The target, a CHAD domain-containing protein from Salinibacter ruber: MDILRKANDRFDNHSDPAVRGAWRDVRDRVKGLRSAVKASHHSERAPRETVQLKKRRALKRLKRLREKASSRLYRTTLDDLEEEIRDTPVRV

The starting design, a 92-residue minibinder: DLTREEKEEGRKFVFSILQQVANLADDIEDDPELAEEKKEEIKDIFKSNAKLIKKFIKDDPSLKRQVKSNIKDILGDVLDKEELDELVKLFD

Predicted starting complex, target first:
């Protein structure tokens, strides 16, 4: 199952608006990261640094989400999301 | 003319600047009361480094496009349209 879909099911309808907002920030940055990776596959000179920048930005918002959704119930989902972000290939 | 090594160092420098700006933009999102101060700091960072950034993007159209695209992505929700256009234009 797509980790964005799994995380969305857990957080997009969360009762705490701070959690919903923090999740939507992460989701947007991961979508931006995925788009940058896709674009880099179509360009011989697409800079890996843009992908790295977007990874760092996504991880920063994920840290904020972890602070707002600190329950152990979410730990596996948040860990899987972090792993996907960190393992995103910079360039083929 | 820049060597391959100098081009690589220039790219790293440019993205270090974009990372600094991204951190300031995140500071504004986290504390909107800092917006005026942090927006001026962002503008000063670009203006202070403009000559060197322009040197590195002069003969690198891909890096030039990535600088302009990342300025829009990082600052699009922080700066108004006029402010954003002014910064992007700085690197035309």
């Amino acid at each position: 199952m797509d980790i964005l879909r799994k995380a969305n099911d857990r957080f997009d309808n969360h009762s705490d608006p701070a959690v919903r907002g923090a999740w939507r920030d992460v989701r947007d940055r991961v979508k931006g990261l995925r788009s940058a990776v896709k674009a880099s596959h179509h360009s011989e000179r697409a800079p890996r640094e843009t992908v790295q920048l977007k990874k760092r930005r996504a991880l920063k918002r994920l840290k904020r989400l972890r602070e707002k959704a600190s329950s152990r119930l979410y730990r596996t989902t948040l860990d899987d999301l972090e792993e996907e972000i960190r393992d995103t290939p910079v360039r083929v | 003319d820049l060597t391959r090594e100098e081009k690589e160092e220039g790219r790293k420098f440019v993205f270090s600047i974009l990372q600094q700006v991204a951190n300031l933009a995140d500071d504004i999102e986290d504390d909107p009361e800092l917006a005026e101060e942090k927006k001026e700091e962002i503008k000063d960072i670009f203006k202070s480094n403009a000559k060197l950034i322009k040197k590195f993007i002069k003969d690198d159209p891909s890096l030039k496009r990535q600088v302009k695209s990342n300025i829009k992505d990082i600052l699009g929700d922080v700066l108004d349209k006029e402010e954003l256009d002014e910064l992007v234009k700085l690197f035309d």

The site was mostly helical and strongly basic. It comprised target R29, K54, R56, R57, K60, R61 and R64, acidic D25, D28 and E49, and uncharged P47, T50 and L53. Nothing was assayed; all structures and binding effects were computed.

On binder helix 1, R11 and F15 met target E49, while D26, E29 and D30 paired with basic target residues. On binder helix 3, Q66 and N70 hydrogen-bonded to target T50. Each variant was made from the best binder so far, called the template.

## Variant 1: Q19E, N23D

With Q19E and N23D, the binder was predicted to bind more strongly than the starting design. Binder E19 kept the glutamine's packing against target L53 and added a salt bridge to target R56. Binder N23 had only grazed target K60, whereas D23 paired with target R56 and K60. Matching acids to this basic patch probably helped, though neither mutation was tested alone. Both entered the template.

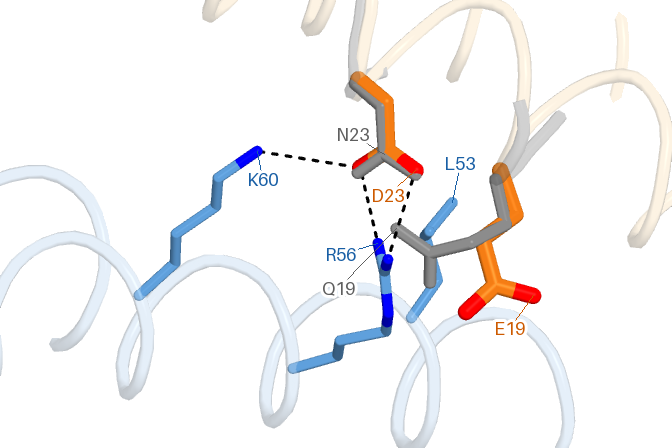
Q19E and N23D with target L53, R56 and K60, showing old side chains in gray, new ones in orange and target residues in blue. Dashes in these pictures mark polar contacts in a single prediction; only those that persist from model to model count as bonds in the text.

## Variant 2: E19Y, D26Q

The predicted effect of E19Y and D26Q on binding was strongly unfavorable. Binder E19 had paired with target R56, and binder D26 with target R29, R57, K60 and R61. The variant could not be placed reliably, but losing two acids opposite so much positive charge was a plausible cause.

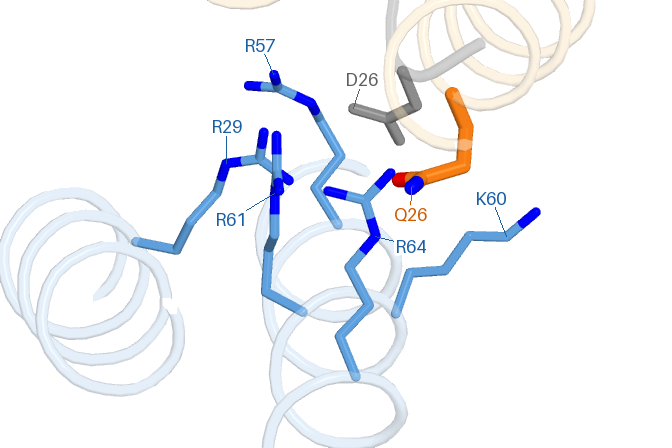
D26Q with target R29, R57, K60, R61 and R64.

## Variant 3: F15I, D23V

F15I and D23V moved predicted binding downward. Binder F15 had rested against target E49, T50 and L53, a surface the smaller isoleucine might cover less well. Valine could not replace the salt bridges from binder D23 to target R56 and K60. The new geometry was uncertain, and the template stayed.

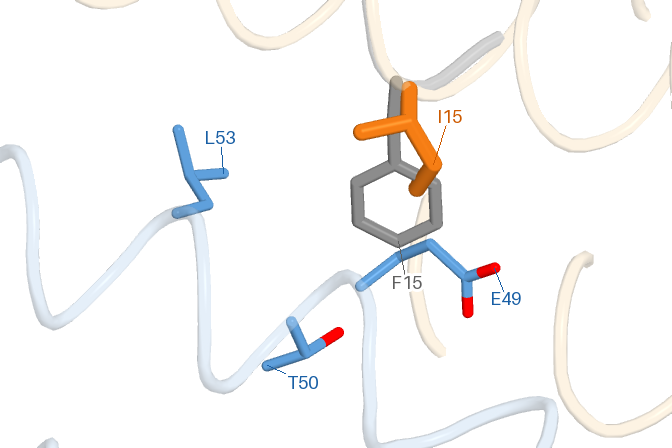
F15I laid onto the template's pose, with target E49, T50 and L53.

## Variant 4: F15S, Q66W

The binder carrying F15S and Q66W was expected to bind far more weakly than the template. Serine removed the ring at binder position 15, while bulky tryptophan replaced a glutamine that had touched target P47 and hydrogen-bonded to target T50. Either could have hurt, and no dependable complex emerged.

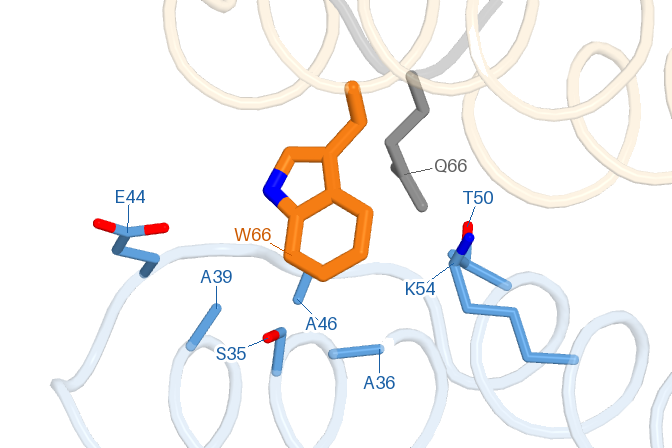
Q66W with target S35, A36, A39, E44, A46, T50 and K54.

## Variant 5: R11K, D23Q, D73W

For R11K, D23Q and D73W, the computed effect was very unfavorable. Binder R11 had only brushed target E49, but binder D23 had bridged target R56 and K60, and binder D73 target K54 and R57. The lost acids were the likelier culprits, although the new contacts were unresolved.

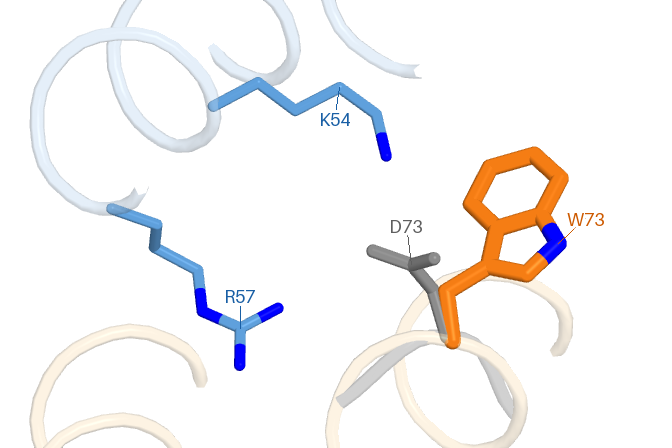
D73W laid onto the template's pose, with target K54 and R57.

## Variant 6: F15L, D26E

F15L and D26E sent predicted binding sharply downward. Both were conservative, yet the binder no longer had a trustworthy placement. Leucine may have fitted target E49, T50 and L53 poorly, or the longer glutamate may have misplaced its charge among target R29, R57, K60 and R61.

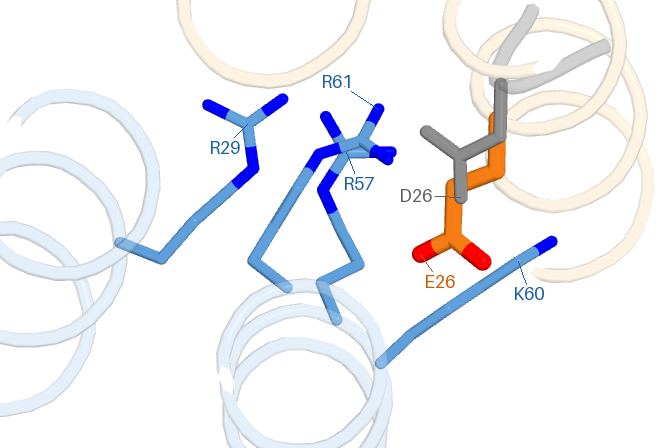
D26E with target R29, R57, K60 and R61.

## Variant 7: E8L, F15V, Q66S

With E8L, F15V and Q66S, modelled binding was much weaker than the template's. Binder E8 had made no lasting target contact, whereas binder F15 and Q66 had both met target T50. Shortening both may have left that patch poorly covered, but the structure was too uncertain to tell.

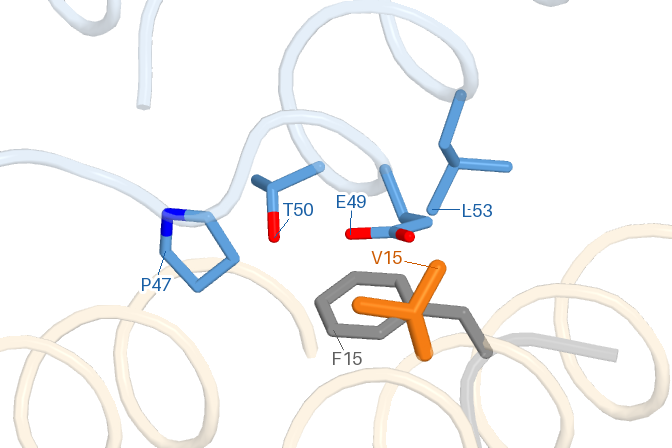
F15V with target P47, E49, T50 and L53.

## Variant 8: L18F, S62A

L18F and S62A had a markedly unfavorable predicted effect. Binder L18 had just reached target L53, and binder S62 had no regular target partner. Those sparse contacts did not explain the drop, and the variant gave no reliable arrangement to inspect.

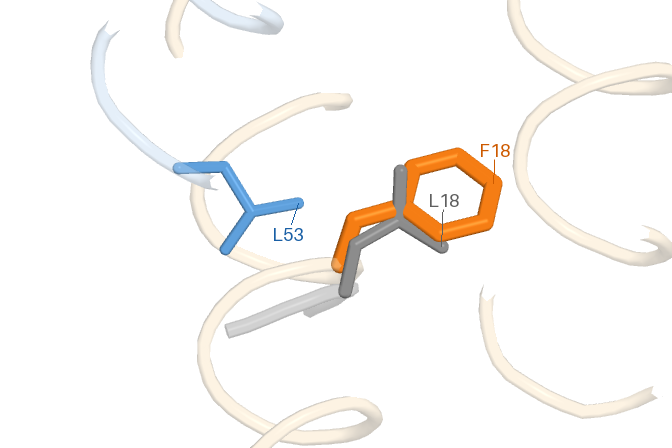
L18F with target L53.

## Variant 9: F15N, E19L

Computed binding fell steeply with F15N and E19L. The binder gave up both its aromatic ring against target E49, T50 and L53 and an acid paired with target R56. Either loss could account for the result, though the new interface remained undefined. Variant 1 was still the template.

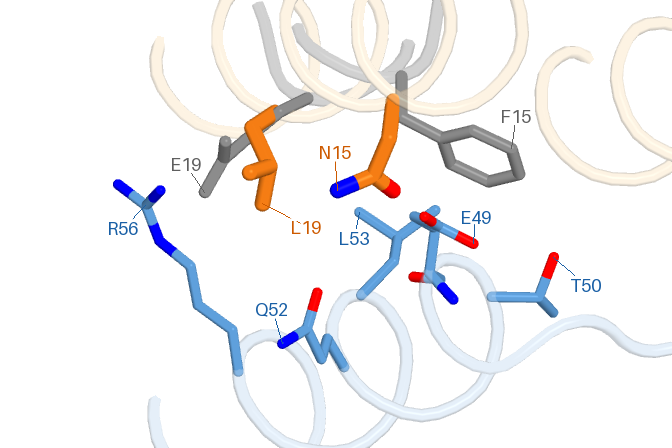
F15N and E19L with target E49, T50, Q52, L53 and R56.

## Variant 10: D44S, I57L, L75F

The variant with D44S, I57L and L75F was predicted to bind more strongly than the template. These positions, on binder helices 2 and 3, made no sustained target contact before or after. Elsewhere, binder A22 gained packing against target R57, perhaps through a small shift of the helices. All three mutations were carried forward.

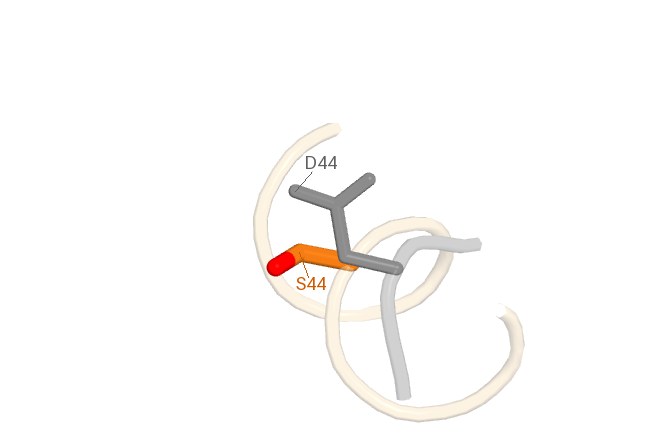
D44S, with no target residue close enough to draw.

## Variant 11: F15I, E29D

The modelled effect of F15I and E29D was heavily unfavorable. Binder E29 had paired with target R29 and R61 while lying near acidic target D25. Aspartate shortened its reach, and isoleucine again removed the binder's ring at position 15. No credible binding geometry was found, and the two effects could not be separated.

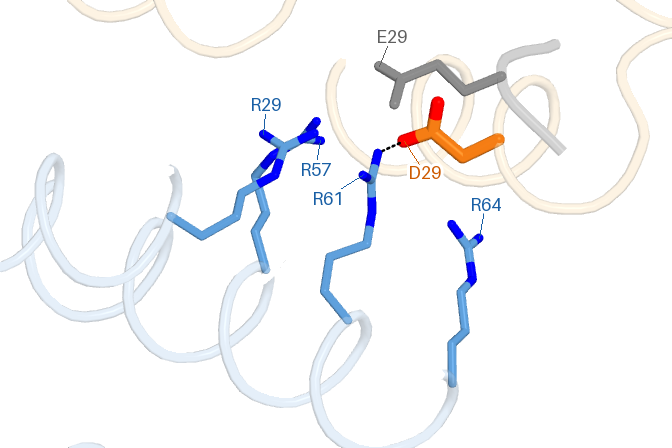
E29D with target R29, R57, R61 and R64.

## Variant 12: E29D, D30Y

E29D and D30Y pushed predicted binding far down. Binder D29 kept the salt bridge to target R61 but lost target R29. Binder Y30 still lay against target R64, without the aspartate's bridges to target R61 and R64, and binder A22 came off target R57. Losing the charge at binder position 30 plausibly contributed.

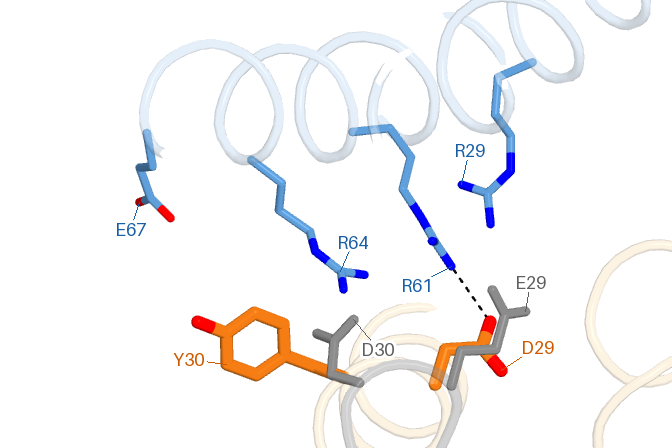
E29D and D30Y with target R29, R61, R64 and E67.

## Variant 13: I17V, G76K

With I17V and G76K, the binder was expected to bind more tightly than the template. Neither position, on binder helices 1 and 3 respectively, consistently touched the target in either form. Binder D26 gained packing against target R61, but the contacts offered little other explanation. This became the template.

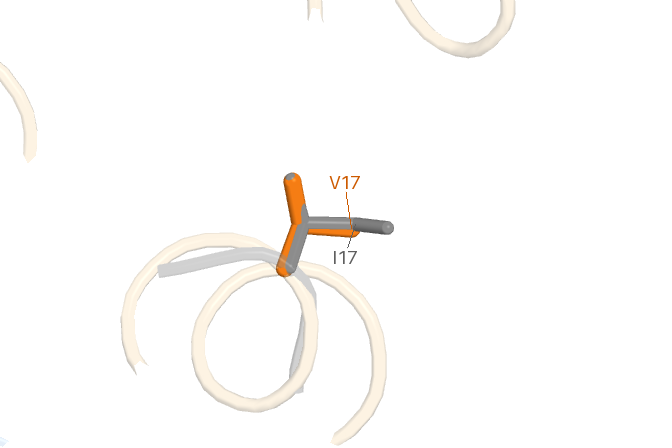
I17V, with no target residue near enough to show.

## Variant 14: R11Y, E19Y, N70Y

R11Y, E19Y and N70Y were together very unfavorable for predicted binding. Binder Y11 left target E49 for target R45 and A46. Binder Y19 hydrogen-bonded to target Q52 but lacked the salt bridge to target R56, and binder Y70 added a hydrogen bond to target E44.

Elsewhere, binder D60 paired with target R45, while binder D26 lost its bridges to target R57 and K60. The new contacts apparently did not make up for weaker pairing along the basic helix.

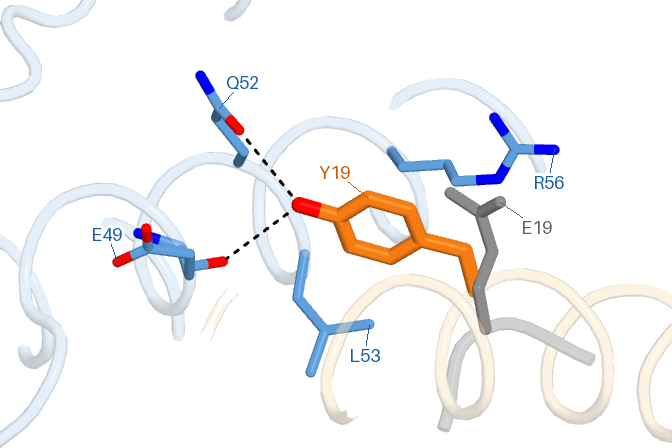
E19Y with target E49, Q52, L53 and R56.

## Variant 15: F15N, E19Y

For F15N and E19Y, the direction of modelled binding was sharply downward. Binder N15 touched target E49 but lost the phenylalanine's packing against target T50 and L53. Binder Y19 stayed against target L53 and R56 without a salt bridge. A new pair between binder E8 and target R48 evidently did not compensate, and variant 13 remained the template.

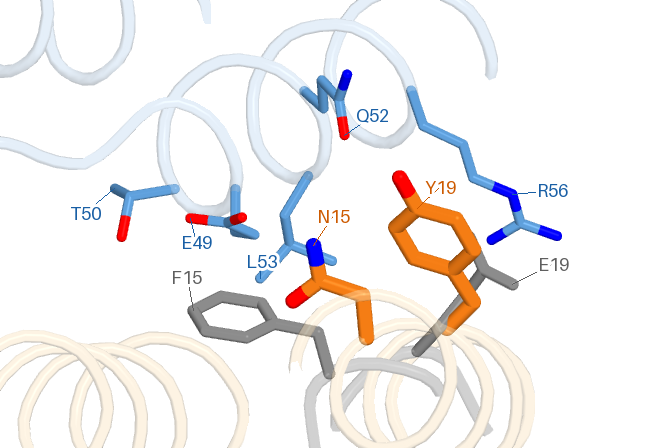
E19Y and F15N with target E49, T50, Q52, L53 and R56.

## Variant 16: E29L, L52E

E29L and L52E gave stronger predicted binding than the template. Binder E29 had paired with target R61 but sat near the like charge of target D25, whereas L29 only skimmed target D25, R29 and R61. Binder position 52, on helix 2, stayed out of the interface.

Relieving that repulsion may have helped, but the picture was mixed. Binder D30 gained packing against target R64, binder D26 lost its bridges to target R57 and R61, and binder D77 approached acidic target D25 and D28. Both mutations were kept.

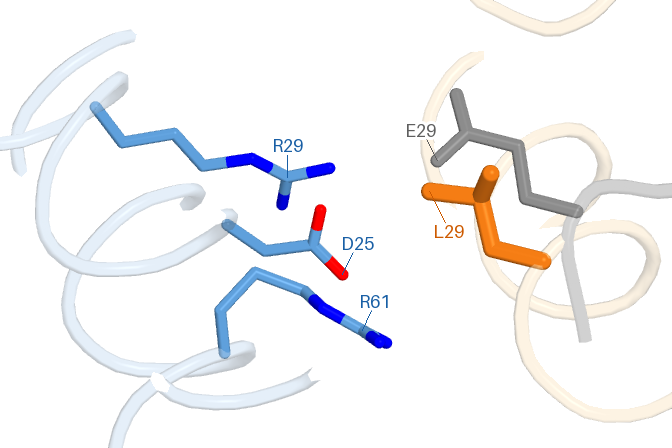
E29L with target D25, R29 and R61.

## Variant 17: D1S, S62Y, S69A

The predicted effect of D1S, S62Y and S69A was essentially null. Unlike the serine it replaced, binder Y62 on helix 3 hydrogen-bonded to the backbone of target R45 and leaned on target P47. Binder positions 1 and 69 had no persistent target contacts either way. The added contacts brought no clear net benefit, so the template stayed.

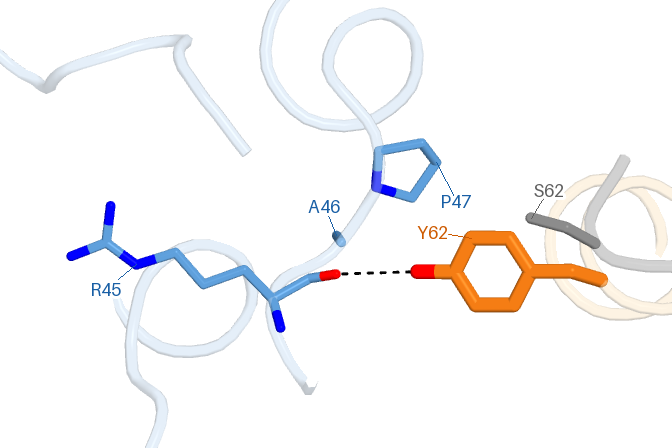
S62Y with target R45, A46 and P47.

## The resulting design

Variant 16 was the best overall, with far better predicted binding than the start and a confidently modelled interface. It carried I17V, Q19E, N23D, E29L, D44S, L52E, I57L, L75F and G76K.

Its sequence: DLTREEKEEGRKFVFSVLEQVADLADDILDDPELAEEKKEEIKSIFKSNAKEIKKFLKDDPSLKRQVKSNIKDIFKDVLDKEELDELVKLFD

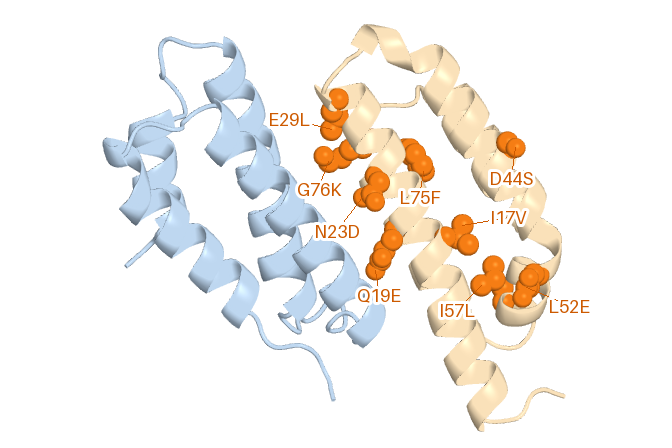
The final complex, with the target in pale blue, the binder in pale orange and side chains that differ from the start as orange spheres.

The predictions favored a row of binder acids facing the target's basic residues: E19 to target R56, D23 to target R56 and K60, D26 to target R29 and K60, D30 to target R61 and R64, and D73 to target K54 and R57. They also favored phenylalanine at binder position 15, against target E49, T50 and L53. Every variant replacing it fared worse, though each carried other mutations. The amides of binder Q66 and N70 hydrogen-bonded to target T50, while nonpolar binder L18 covered target L53, and binder A22 and I74 met target R57.

On these predictions, the things to avoid were shrinking binder F15, neutralizing those five acids, and putting bulky aromatics in place of established polar contacts. Binder position 29, beside target D25, did not need an acid, and mutations outside the interface were worth exploring.